# Reading a minibinder's interface with LolA

The target is the outer membrane lipoprotein carrier protein LolA from Bacteroides: MKRWLVCLSVFLLACTTFMWAQGAGMTQVMKKYRSVHTLTASVVRIKHNVAFAEDARLDGKLYFKAPGRMCMRFEGDKDMLLMEGNEFTMVESGRKSVAKGQTQAQFESLVEVFKQMVLGMDISVSPEELAEVKMEEKDGLCTLTVTPRVDGGNKVRRRLLFSSFVLTVDLQKGECKSLQMNERGQNYTRYDFSGFMLDAHVPDTAFQLP

The starting design is a 78-residue minibinder: MEEKVLKTFFVKDDDQYFFIELLQHPDYKNIIDVKIYTVSEEVKEPFEGQFPVFRKAGSKEEVKDILKDEFGVDLSEI

Predicted complex (target, then binder):
Amino acid sequence: MKRWLVCLSVFLLACTTFMWAQGAGMTQVMKKYRSVHTLTASVVRIKHNVAFAEDARLDGKLYFKAPGRMCMRFEGDKDMLLMEGNEFTMVESGRKSVAKGQTQAQFESLVEVFKQMVLGMDISVSPEELAEVKMEEKDGLCTLTVTPRVDGGNKVRRRLLFSSFVLTVDLQKGECKSLQMNERGQNYTRYDFSGFMLDAHVPDTAFQLP
Amino acid sequence: MEEKVLKTFFVKDDDQYFFIELLQHPDYKNIIDVKIYTVSEEVKEPFEGQFPVFRKAGSKEEVKDILKDEFGVDLSEI
């Protein structure tokens, strides 16, 4: 009994220390981005679908203007992802669609997790109420796996557009490295970010639909 | 290059209603896009600009598997 209690105590202390260490790196990222009003970055969109022999790649730019305007615009000006407040607009091959219903809710869950856990913003709703979030730190990267909560069990979940989102943050650079949006099966869309320029000029025209 | 509509149908499952659209990919003829819209019993069709749940299938057999698994629909022909 004494040896069991000692082993349990050591295990609990190790778990506590590990969790605290994982949060420290993200705290530094939050401090970096909390005061940023605008930013730009390069983005590469990678679409992976098992029905195709090769991934589709498209280069673009990320634009952000606080408090809640973000978009990614891609070469050819026929592809764009726009967030203004809680409205999500996708332009794909020139065709515009606005997220509604459960798809809008999935994007909202992702954005609220990002705001609170990466940007350090005060939000009225806990991220854990909107999504199951698993945080893992390894090799200087923090990976946030976001699974939006859904009423209706596995049947409803299988009908969703996305199964999960994976945010990868480079803790050494203090930068979001990638966002992967997983679909059913092994299909996904991933955005790889580089060349962050904080406080860069971002014109309002960056957020205009094509 | 427009996607060509192959088939549309309305599905009721429990208390939810869906409009499902099967479209031939404009570039790859073996690829079928499955677009799934949550609709109402009264309207039965999506509104303009409504964002679908979508799946890409590499064969007609994969379309049948998707519809069977997600909606319990047995299509004999596409």
């Amino acid at each position: 009994m004494k040896r069991w209690l000692v082993c349990l105590s050591v295990f609990l202390l190790a778990c506590t220390t590990f969790m605290w260490a994982q949060g420290a790196g993200m705290t530094q990222v939050m401090k970096k981005y909390r005061s940023v009003h605008t930013l730009t970055a390069s983005v590469v969109r990678i679409k992976h679908n098992v029905a195709f022999a090769e991934d589709a790649r498209l280069d673009g730019k990320l634009y952000f203007k606080a408090p809640g305007r973000m978009c990614m615009r891609f070469e050819g000006d026929k592809d764009m992802l726009l967030m203004e407040g809680n409205e999500f607009t996708m332009v794909e091959s020139g065709r515009k669609s606005v997220a509604k219903g459960q798809t809008q809710a999935q994007f909202e869950s992702l954005v609220e997790v990002f705001k609170q856990m990466v940007l350090g913003m005060d939000i009225s709703v806990s991220p854990e109420e909107l999504a199951e979030v698993k945080m893992e730190e390894k090799d200087g990267l923090c990976t946030l796996t976001v699974t939006p909560r859904v009423d209706g069990g596995n049947k409803v979940r299988r009908r969703l557009l996305f199964s999960s989102f994976v945010l990868t943050v480079d803790l050494q650079k203090g930068e979001c490295k990638s966002l992967q949006m997983n679909e059913r099966g092994q299909n996904y869309t991933r955005y790889d970010f580089s060349g962050f320029m904080l406080d860069a000029h971002v014109p309002d025209t960056a957020f205009q639909l094509p | 290059m427009e996607e060509k509509v192959l088939k549309t149908f309305f599905v009721k499952d429990d208390d939810q209603y869906f409009f499902i659209e099967l479209l031939q990919h404009p570039d790859y003829k073996n690829i079928i896009d499955v677009k799934i819209y949550t609709v109402s019993e009264e309207v039965k069709e999506p509104f303009e600009g409504q964002f679908p749940v979508f799946r890409k299938a590499g064969s007609k057999e994969e379309v049948k598997d998707i519809l069977k698994d997600e909606f319990g629909v047995d299509l004999s022909e596409i």

The site on LolA includes a loop carrying N49, A51 and F52, a patch around M90, S97, V98 and A99, and a stretch where basic K155, R158 and R159 lead into hydrophobic L160 and L161. Another loop supplies E183 and R184.

All structures and effects here are computed, and none has been checked by experiment. Each mutant is made from, and compared with, the parent sequence, meaning the best design so far.

## Around target F52 and R184

Q: Binder K56, in strand 4, has no assignable contacts because the starting design cannot be placed reliably on LolA. What does K56Q do?

A: It is predicted to strengthen binding greatly and joins the parent sequence. Q56 lies against target F52, and its backbone hydrogen-bonds to N49. Removing a positive charge may ease the approach to an arginine-rich site.

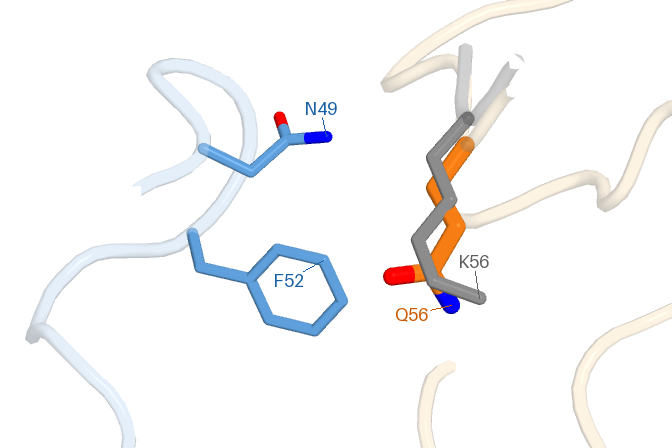
K56Q is shown with target N49 and F52, with the old side chain gray, the new one orange and target residues blue. These views use one predicted model apiece and draw its polar contacts as dashes; the text goes by what most predictions agree on, which may be fewer bonds.

Q: In binder helix 1, I66 rests against target R184. How does I66T fare?

A: This swap is expected to reduce affinity sharply, so I66 stays. The mutant has no dependable docking arrangement. Small, polar threonine may support the helix and its packing less well.

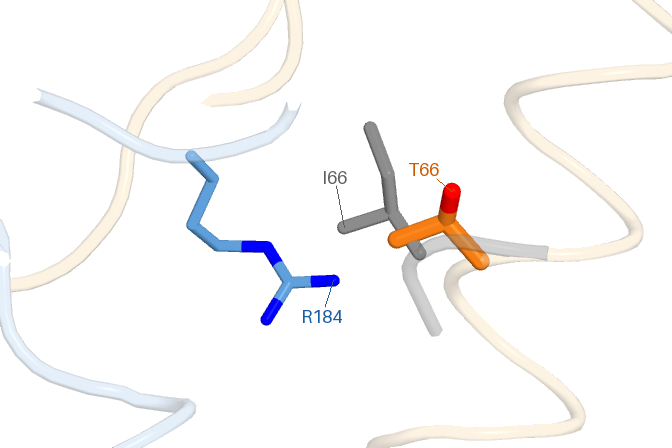
I66T is shown with target R184.

Q: Binder loop residue I31 contacts target A51 and F52. What follows from I31L?

A: Predicted binding weakens greatly, and the swap is dropped. The binder's placement becomes uncertain. Since leucine matches isoleucine in size and greasiness, the position of the branch probably matters.

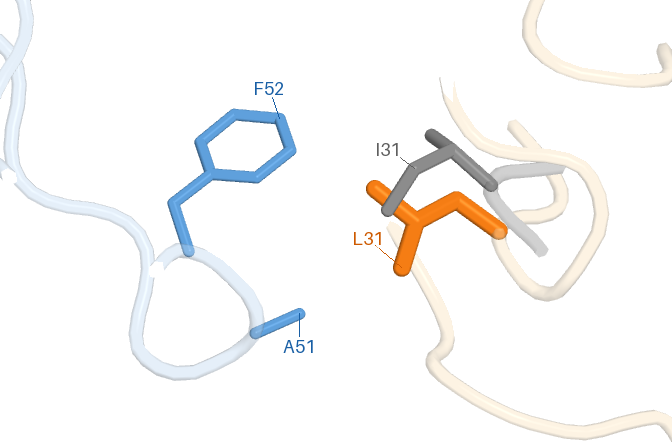
I31L appears beside target A51 and F52.

Q: What if I66E puts an acid where binder I66 meets target R184?

A: A large loss of affinity is expected, leaving the parent sequence unchanged. No convincing complex forms in the model, despite the opposite charges. Together with threonine, this suggests that the position needs hydrophobic bulk.

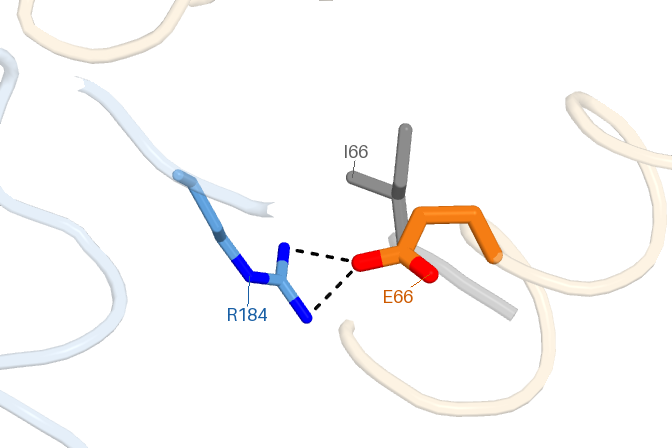
I66E is drawn with target R184.

Q: G58, in a binder loop, only grazes target A51. What is the effect of G58V?

A: The swap is predicted to weaken binding severely, and glycine remains. The mutant lacks a clear docking position. Valine may crowd the loop or resist a backbone shape that glycine allows.

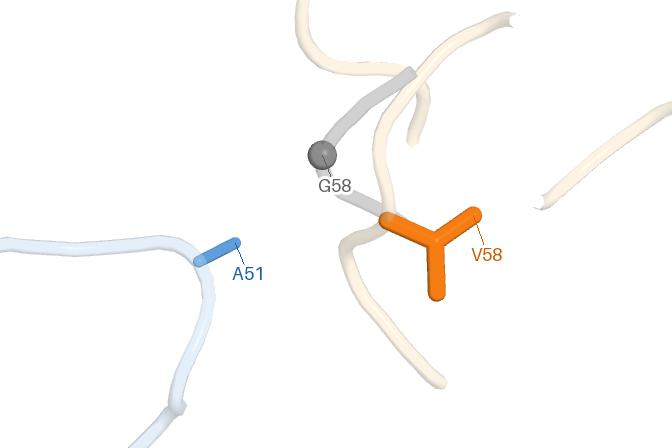
G58V is shown near target A51.

## The target's V98 patch and R158–L161 stretch

Q: Binder loop residue F51 nestles among target M90, S97, V98, A99, T103, F107 and L161. How does F51Q compare?

A: Expected affinity falls steeply, so the swap is set aside. No trustworthy binding mode emerges. A polar amide is probably a poor match for this largely hydrophobic patch.

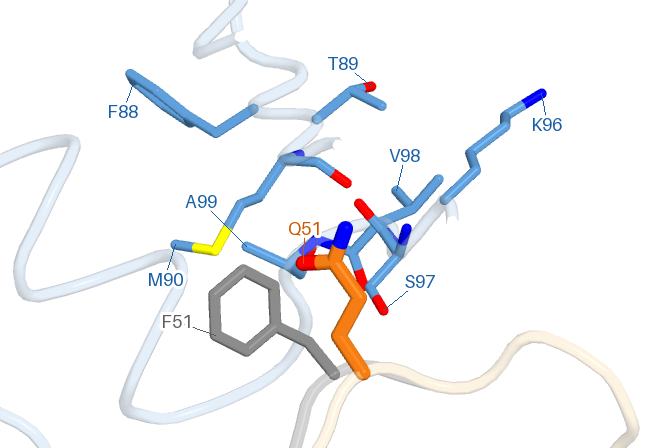
F51Q is overlaid on the parent's pose, with target F88, M90, S97, V98 and A99.

Q: R55, in binder strand 4, hydrogen-bonds to the backbone of target R158, L160 and L161 and leans on R184. What happens with R55Q?

A: Binding is predicted to weaken drastically, and R55 is retained. The mutant cannot be positioned with confidence. Glutamine can donate hydrogen bonds, but likely lacks the reach and geometry of arginine's guanidinium group.

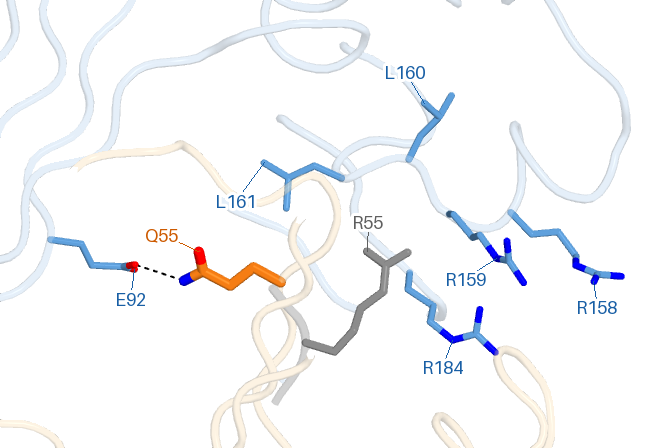
R55Q appears with target E92, R158, R159, L160, L161 and R184.

Q: And R55A, which trims that same backbone-binding arginine to a methyl group?

A: It too is expected to reduce affinity greatly and is discarded. The docking is again unresolved. Alanine has no side-chain donors, supporting the inference that arginine's hydrogen bonds anchor the strand.

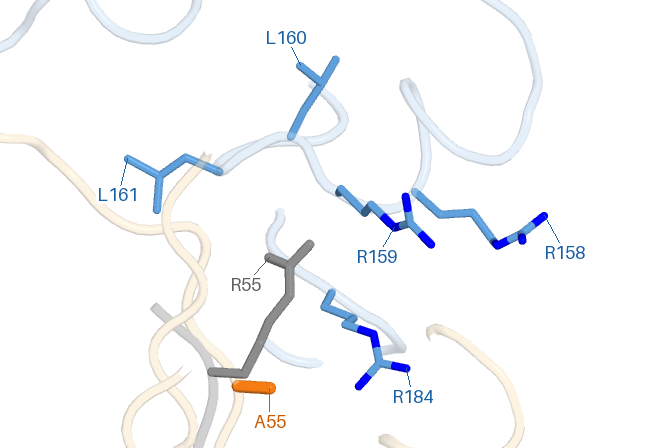
R55A is drawn with target R158, R159, L160, L161 and R184.

Q: In the same binder strand, V53 sits against target L160 and L161. What does V53P bring?

A: Much weaker binding is predicted, so valine stays. The model finds no secure placement. Proline lacks a backbone NH and restricts the chain, which may distort the strand.

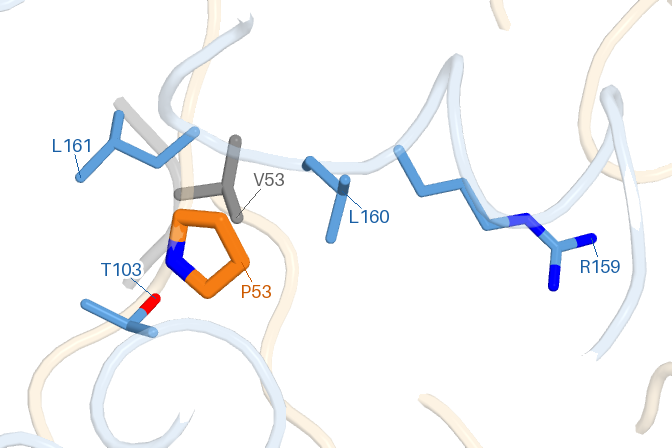
V53P is shown among target T103, R159, L160 and L161.

Q: How does V53H fare, with a ring replacing the valine that touches those target leucines?

A: This mutant is expected to lose much of its affinity and is not kept. Its position on LolA is uncertain. Histidine may be too large and polar where a compact, strand-favoring residue fits.

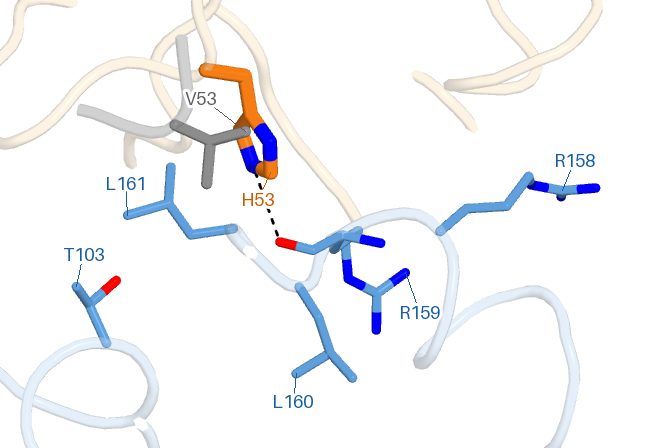
V53H is shown among target T103, R158, R159, L160 and L161.

Q: Binder F51 occupies the patch around target M90, V98 and F107. What comes of F51M?

A: The swap is expected to enhance affinity and enters the parent sequence. M51 keeps contact with target M90, S97, V98, A99 and F107, leaves T103 and L161, and gains a backbone-to-backbone hydrogen bond with V98. A flexible hydrophobic chain may let the backbones approach. Elsewhere, binder R55 and I66 no longer touch target R184, and binder Q56 loses its bond to N49.

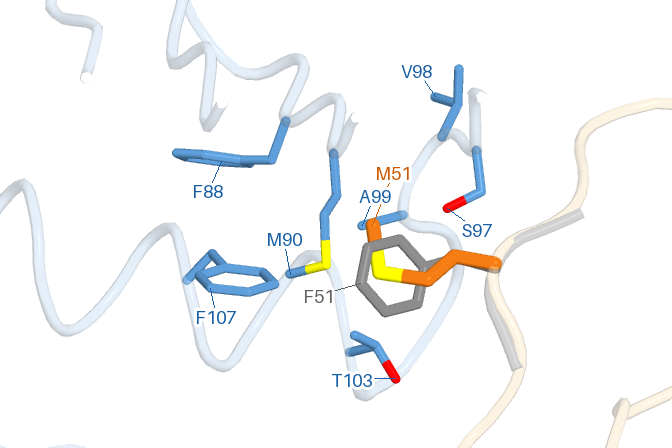
F51M appears with target F88, M90, S97, V98, A99, T103 and F107.

## The binder helix at target R159

Q: E70, in binder helix 1, forms a salt bridge with target R184 and hydrogen-bonds through its backbone to R159. What does E70Y do?

A: Stronger binding is predicted, and Y70 is carried forward. It gives up the salt bridge, keeps the backbone bond and lies against R159, plausibly because aromatic rings pair well with arginine.

Binder R55 gains packing and a salt bridge with target E183 but loses its bond to R158, which now bonds to the backbone of binder D69. Binder V53 parts from target L160, and binder F71 from R159. The benefit may therefore reflect this wider rearrangement.

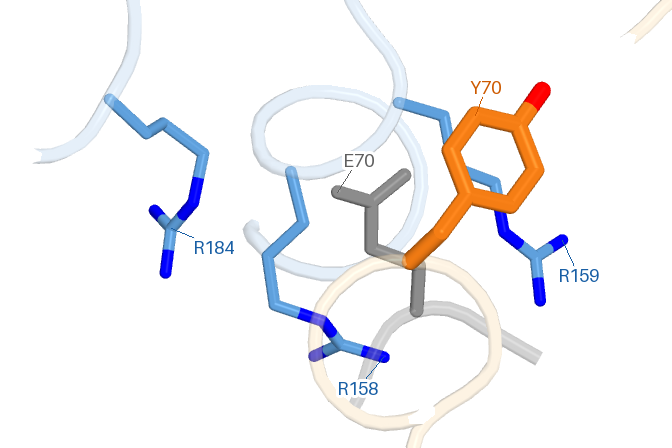
E70Y is drawn with target R158, R159 and R184.

## Binder strand 4 and the target's N49–F52 loop

Q: A57, in binder strand 4, just brushes target A51. How does A57L turn out?

A: It is predicted to weaken binding greatly, so alanine remains. L57 gains contact with target F52 and a backbone hydrogen bond to N49. However, binder I31 loses target A51, V53 loses L161, and R55 loses its bond to L160. The added bulk may shift the strand away from more valuable contacts.

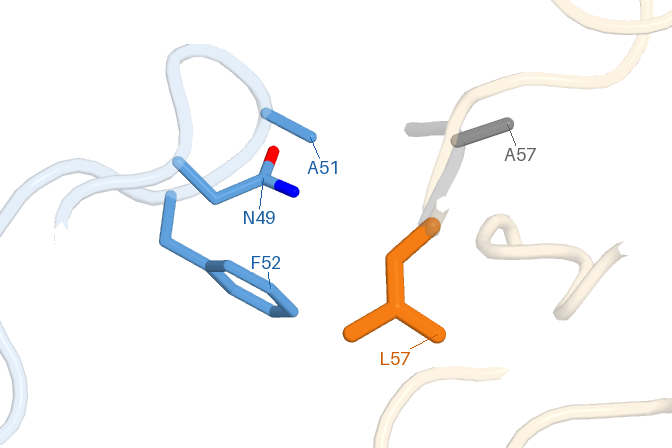
A57L appears beside target N49, A51 and F52.

Q: What about G58W, at the binder loop glycine that skims target A51?

A: A steep drop in affinity is expected, and the parent sequence stands. No reliable complex is modelled. As with valine, the loop may lack the room or backbone freedom for the side chain.

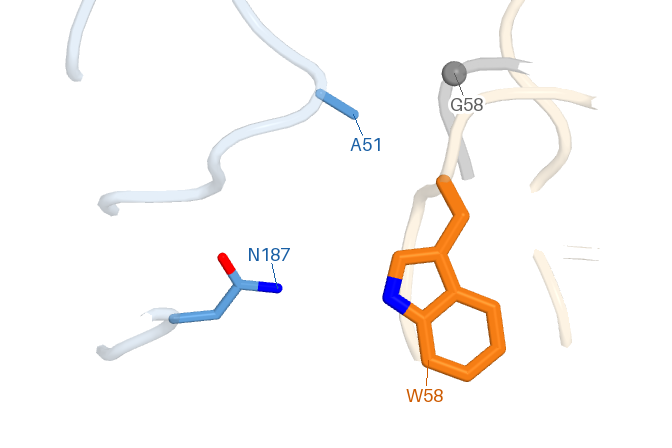
G58W is overlaid on the parent's pose, with target A51 and N187.

Q: Q56, in binder strand 4, rests on target F52. What results from Q56L?

A: The swap is expected to reduce affinity sharply and is not adopted. L56 leaves F52 and only grazes target R184 and N187. Binder H25 now meets target F52, F54 meets R159, and V53 trades packing against L161 for a backbone hydrogen bond. Binder I31 loses target A51, and R55 its bond to L160. Leucine is also uncharged, so glutamine's shape or polarity probably matters too.

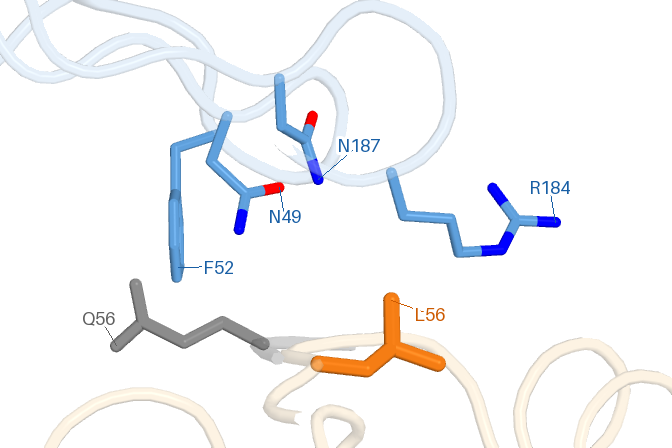
Q56L is shown with target N49, F52, R184 and N187.

## The whole interface

The best design carries F51M/K56Q/E70Y and is predicted to bind far more strongly than the start: MEEKVLKTFFVKDDDQYFFIELLQHPDYKNIIDVKIYTVSEEVKEPFEGQMPVFRQAGSKEEVKDILKDYFGVDLSEI

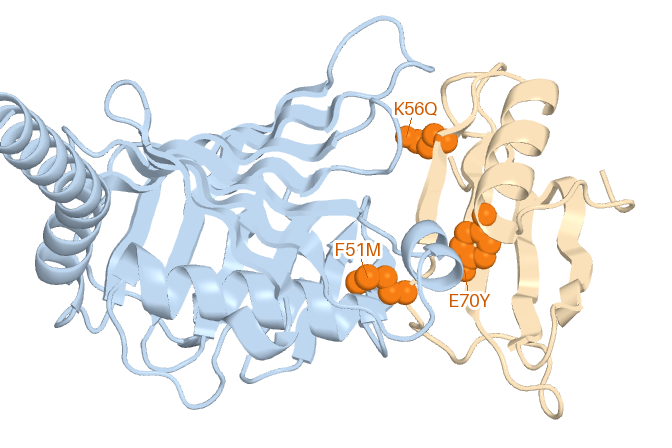
The final complex shows LolA in pale blue and the binder in pale orange, with side chains that differ from the start as orange spheres.

The predictions favor flexible, hydrophobic methionine at binder position 51, with its backbone paired to target V98. Along strand 4, they favor compact V53 against L161, long R55 reaching E183 and the L160–L161 backbone, and neutral, polar Q56 against F52. Binder I31 covers target A51 and F52, while aromatic Y70 suits R159. Binder D13, D14 and D69 form modelled salt bridges to the site's basic residues, though no mutant tests them.

The predictions disfavor polar replacements at binder positions 51 and 66, shorter side chains at 55, proline or histidine at 53, lysine or leucine at 56, and added bulk at 57 or 58. Even leucine for isoleucine at 31 carries a large predicted cost.